# Nanobody variants against a BrnT family toxin

The target is a bacterial BrnT family toxin: MELEYDHAKRLAAIAERGIDFEDAALVFNGPRRITWTDNRQDYGEVREITVGELDGRLVVIAHTTRGEVTRIISMRKANEREICRFEKQFAED

The starting nanobody, numbered sequentially along its chain: QLQLVESGGGLVQAGGSMRLSCAASRNGFFFYAGWHRQAPGKQRELVAKIRGRSTDYADSVKGRFTISRDNTKNTVYLQMNSLKVEDTAVYYCAATFVLEDEEYWGQGTQVTVSS

All structures and binding changes here are computed predictions, not laboratory measurements.

## Phe30His

The binder's Phe30, in CDR1, only grazes the target's Gln89. Does Phe30His make the binder stick better?

No, predicted binding is far worse, so the starting design remains the parent sequence, the one on which the next change is made. The mutant has no reliable pose, and so slight an original contact does not explain the loss.

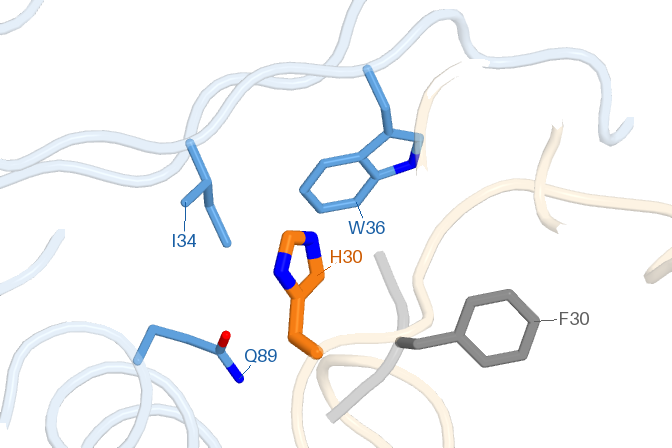
Phe30His is laid onto the parent's pose, with the old side chain in gray, the new one in orange, and target Ile34, Trp36 and Gln89 in blue. Throughout, dashed lines are the polar contacts of just the one model drawn; only those that persist from model to model count as bonds in the text.

## Phe29His

Next door, the binder's Phe29 rests against target Ile34, Trp36 and Gln89. Will Phe29His let it engage the target more strongly?

No, less strongly, according to the prediction, and Phe29 stays. The mutant cannot be placed with confidence, but histidine's smaller, more polar ring probably suits this largely hydrophobic patch less well.

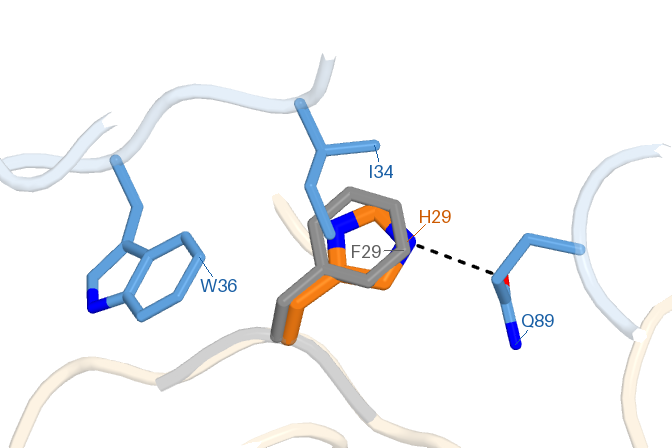
Phe29His is shown with target Ile34, Trp36 and Gln89.

## Phe29Arg

Is complex formation favoured or disfavoured by Phe29Arg, which replaces the same binder ring on target Ile34, Trp36 and Gln89?

It is predicted to be strongly disfavoured, and the change is dropped. No dependable pose emerges. A charged group is likely costly to bury against isoleucine and tryptophan.

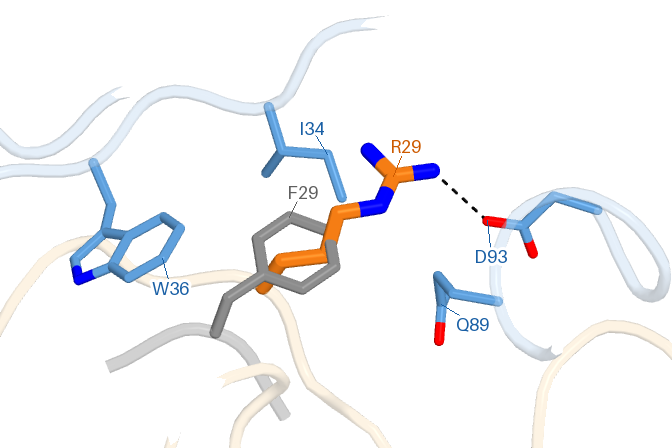
Phe29Arg is shown with target Ile34, Trp36, Gln89 and Asp93.

## Phe29Gln

Phe29Gln puts a neutral amide in place of the ring that covers target Ile34, Trp36 and Gln89. Does this mutant bind less or more avidly than the parent sequence?

Far less avidly, the prediction says, so Phe29 is kept. The new contacts are uncertain, but a loss without any added charge suggests that the hydrophobic ring itself matters.

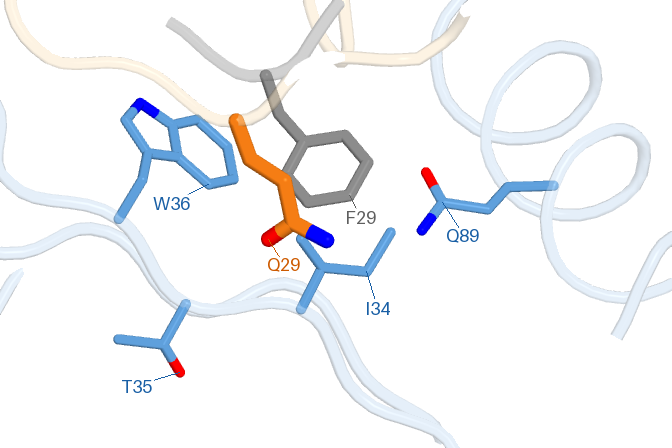
Phe29Gln is shown with target Ile34, Thr35, Trp36 and Gln89.

## Asn27Pro

The binder's Asn27, in CDR1, lies against target Thr37 and Asn39. It hydrogen bonds to the backbone of Thr37, and to Asn39 through both its side chain and its own backbone. Does Asn27Pro improve binding?

No, it makes predicted binding worse, and Asn27 stays. There is no trustworthy pose, but proline lacks both the side-chain amide and the backbone NH, so it probably breaks up this network.

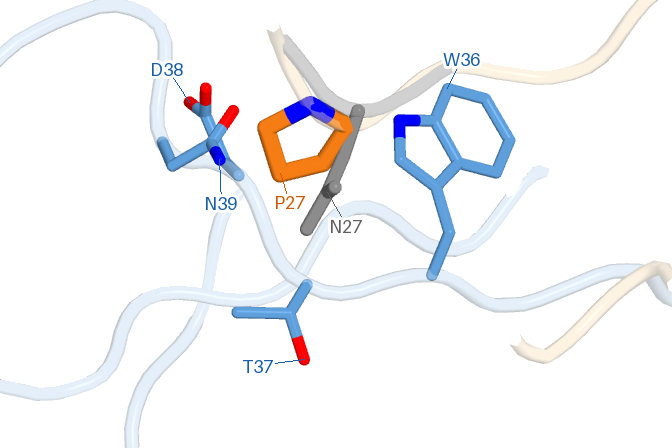
Asn27Pro is laid onto the parent's pose beside target Trp36, Thr37, Asp38 and Asn39.

## Val98Ile

In CDR3, the binder's Val98 touches target Ile34. Will Val98Ile let the binder engage more strongly?

Yes, it is predicted to engage more strongly, and this mutant becomes the parent sequence. Ile98 sits against target Trp36, Arg85 and Phe86. Its extra carbon seems to fill the space between the target's strand and helix better.

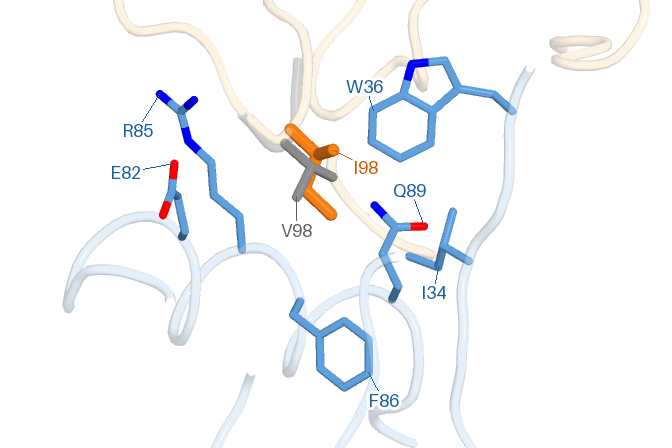
Val98Ile is shown with target Ile34, Trp36, Arg85 and Phe86.

## Ile98Trp

Is complex formation favoured or disfavoured by Ile98Trp, which enlarges the binder side chain lying on target Trp36, Arg85 and Phe86?

Heavily disfavoured, as modelled, so Ile98 is retained. The mutant finds no convincing pose, perhaps because tryptophan is too bulky for the space.

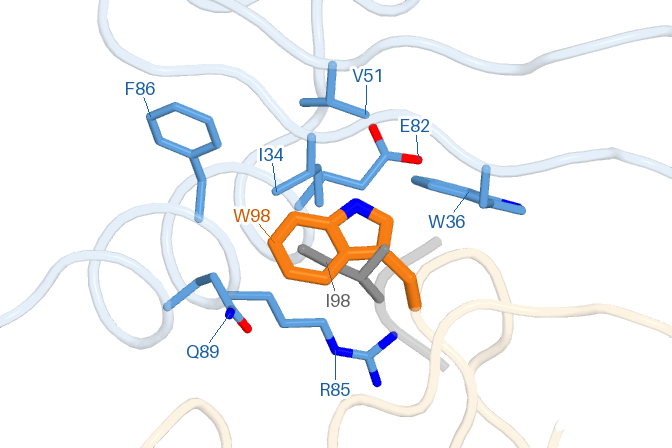
Ile98Trp is shown among target residues including Ile34, Trp36, Arg85 and Phe86.

## Ile98Asp

Ile98Asp puts an acid where the binder's isoleucine meets target Trp36, Arg85 and Phe86. Does the mutant bind less or more avidly?

It is expected to bind far less avidly and is set aside. Its placement is unresolved. Although Arg85 offers an opposite charge, stripping water from a carboxylate between aromatic residues probably costs more than any pairing returns.

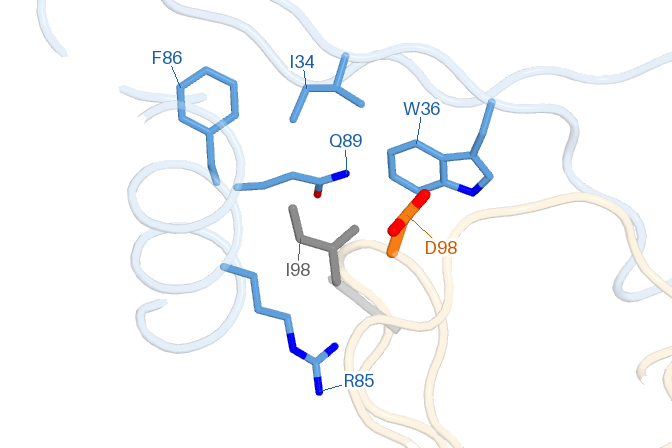
Ile98Asp is shown with target Ile34, Trp36, Arg85 and Phe86.

## Arg51Glu

The binder's Arg51, in CDR2, lies against target Lys88, bringing two positive charges close. Does Arg51Glu make the binder stick better?

Yes, predicted binding improves greatly, and the parent sequence now carries both Val98Ile and Arg51Glu. Glu51 only brushes Lys88, while the binder's Ile98 gains a backbone hydrogen bond to target Arg85. No salt bridge to Lys88 appears, so relief of repulsion is the likelier cause.

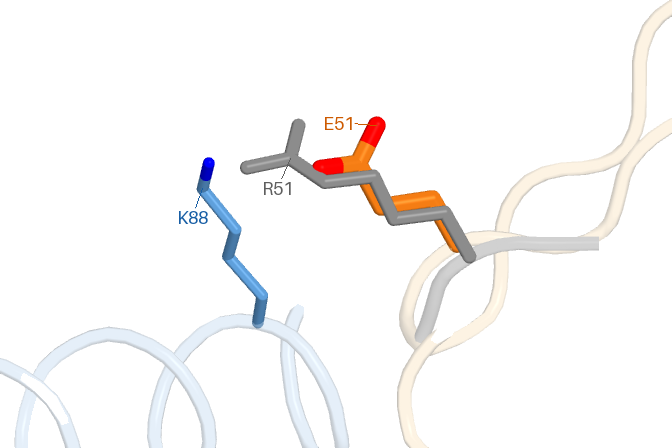
Arg51Glu is shown with target Lys88.

## Ile98Asn

The binder's Ile98 now contacts target Trp36 and Arg85, with its backbone bonded to the latter. Will Ile98Asn strengthen engagement?

No, computed engagement is far weaker, and Ile98 stays. No reliable pose is found. Asparagine is near isoleucine in size, which points to polarity as the problem.

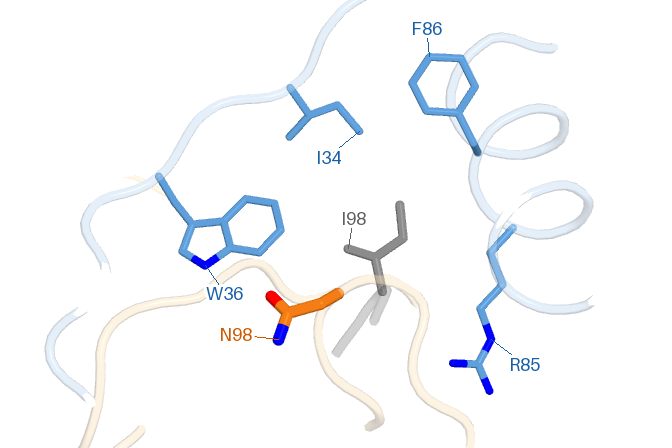
Ile98Asn is laid onto the parent's pose beside target Ile34, Trp36, Arg85 and Phe86.

## Phe29Arg alongside Glu51 and Ile98

The binder's Phe29 still covers target Ile34, Trp36 and Gln89. Is complex formation favoured or disfavoured by Phe29Arg in this parent sequence?

Strongly disfavoured in the prediction, so the change is again rejected. Arg29 reaches Ile34 and Trp36 and hydrogen bonds to the backbone of target Thr35, while binder Glu51 gains a salt bridge to target Lys88. However, binder Ile98 trades target Trp36 for Gln89 and loses its backbone bond to Arg85, and binder Arg53 leaves Gln89. The new polar contacts apparently cannot make up for disturbed hydrophobic packing.

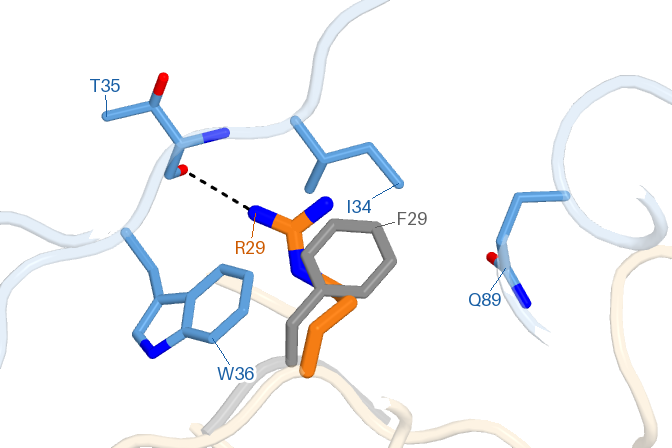
Phe29Arg is shown with target Ile34, Thr35, Trp36 and Gln89.

## Arg26Thr

The binder's Arg26, in CDR1, leans on Arg40 in a target loop. Does the Arg26Thr mutant bind less or more avidly than the parent sequence?

Less avidly, by prediction, and Arg26 is kept. Thr26 still touches Arg40, but binder Ile98 loses its backbone bond to target Arg85. That may contribute, though the local contacts offer no explanation.

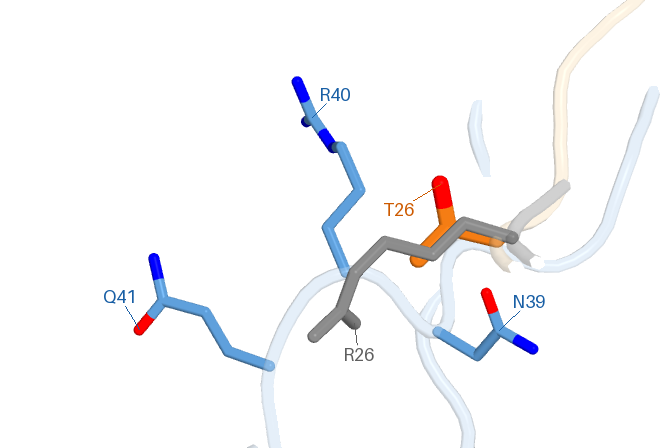
Arg26Thr is shown with target Asn39, Arg40 and Gln41.

## Phe97Asp

In CDR3, the binder's Phe97 hydrogen bonds through its backbone to target Arg85. Does Phe97Asp improve binding?

No, modelled binding is far worse, and Phe97 stays. The pose is uncertain. Aspartate could make the same backbone bond, so the ring may matter for holding CDR3 in shape.

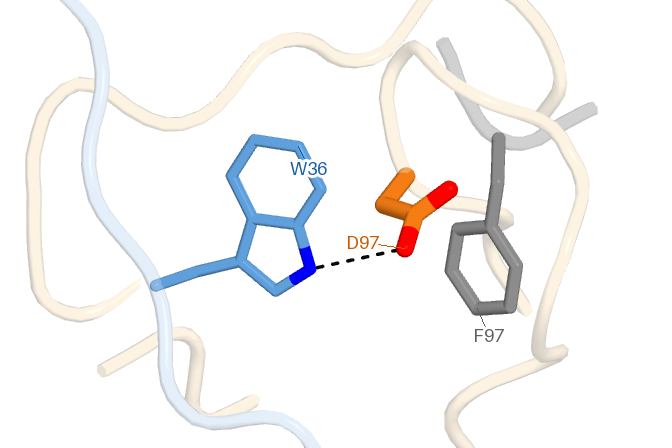
Phe97Asp is shown with target Trp36.

## Arg26Val

Will Arg26Val, which shortens the binder side chain resting on target Arg40, let the binder engage more strongly?

No, about as strongly in the prediction, and the parent sequence is unchanged. Val26 keeps the Arg40 contact, suggesting that this position needs neither arginine's length nor its charge.

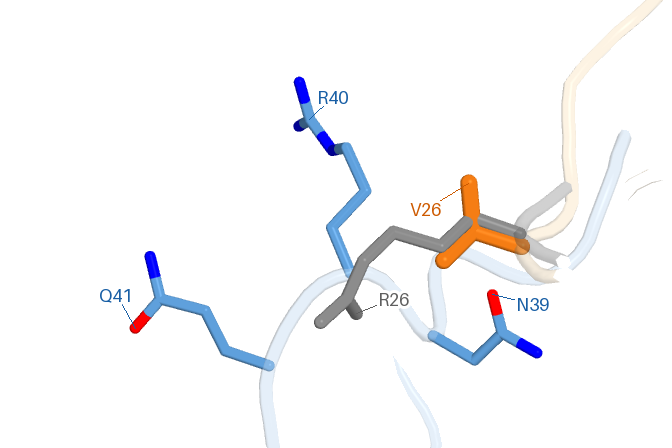
Arg26Val is shown with target Asn39, Arg40 and Gln41.

## Phe30Trp

The binder's Phe30 makes only glancing contact with target Gln89. Is complex formation favoured or disfavoured by Phe30Trp?

Disfavoured, as computed, so Phe30 remains. Trp30 scarcely reaches Gln89 either. Elsewhere, binder Asn27 loses its packing against target Thr37, and binder Ile98 shifts from target Trp36 to Gln89 and loses its backbone bond to Arg85. The larger ring may act indirectly by nudging both binder loops.

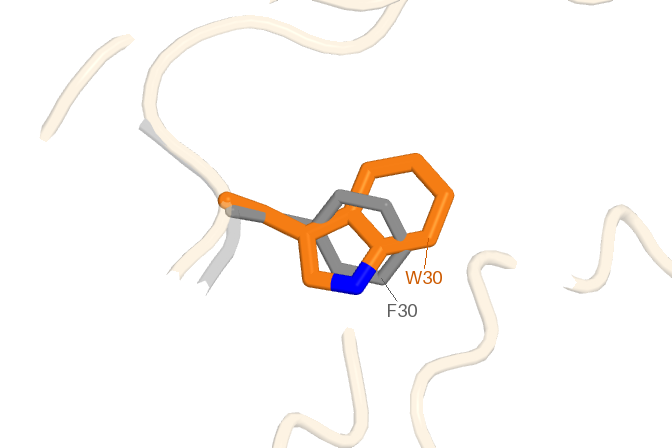
Phe30Trp is shown with no target residue close enough to be drawn.

## Phe31Arg

The binder's Phe31, in CDR1, lies along Arg85 and Lys88 on the target's helix. Does the Phe31Arg mutant bind less or more avidly?

It is predicted to bind far less avidly, and Phe31 is kept. The mutant cannot be placed reliably, but a positive charge beside two others is likely to be repelled.

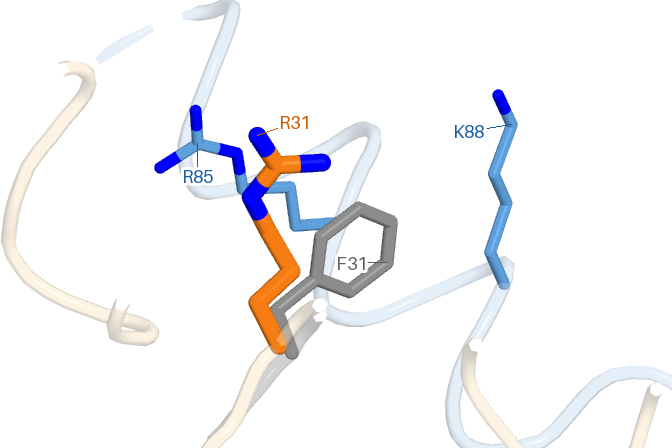
Phe31Arg is laid onto the parent's pose beside target Arg85 and Lys88.

## Arg51Glu with Val98Ile

The best design overall carries Arg51Glu and Val98Ile, and is predicted to bind far better than the starting nanobody.

Its sequence is: QLQLVESGGGLVQAGGSMRLSCAASRNGFFFYAGWHRQAPGKQRELVAKIEGRSTDYADSVKGRFTISRDNTKNTVYLQMNSLKVEDTAVYYCAATFILEDEEYWGQGTQVTVSS

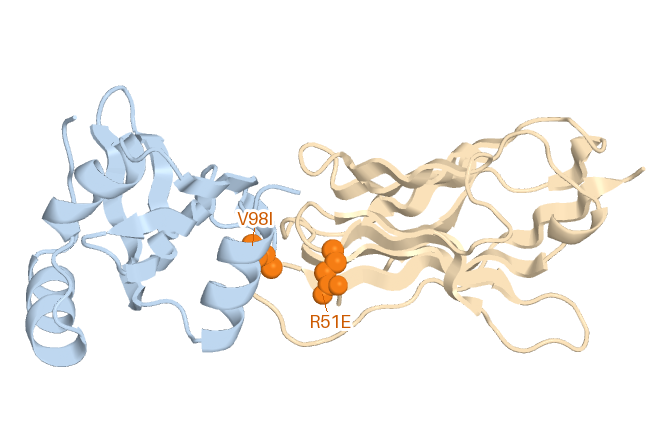
The whole complex shows the target in pale blue and the binder in pale orange, with binder Glu51 and Ile98 as orange spheres.

## What does this target want from a binder?

The predictions favour hydrophobic side chains around the target's Trp36. Binder Phe29 covers it along with Ile34 and Gln89, and outperforms histidine, glutamine and arginine. At binder position 98, isoleucine beats valine, while bulky, acidic or polar replacements fare far worse. Binder Leu99, which is never varied, contacts target Trp36, Val51, Val60 and Glu82.

Along the target's basic helix, the predictions favour phenylalanine at binder position 31 and glutamate at 51, and argue against arginine at either. Target Arg85 hydrogen bonds to the backbones of binder Phe97, Ile98 and Glu100, and target Arg81 forms a salt bridge with binder Asp101. Binder Arg53 meets target Gln89, Phe90 and the backbone of Ala91, although its contribution, like that of Asp101, is untested.

Elsewhere on the binder, they favour keeping Asn27, with its hydrogen bonds to target Thr37 and Asn39, while position 26 tolerates valine but does worse with threonine. They also favour leaving Phe30 and Phe97 alone, since these rings may support the binding loops despite making little contact themselves.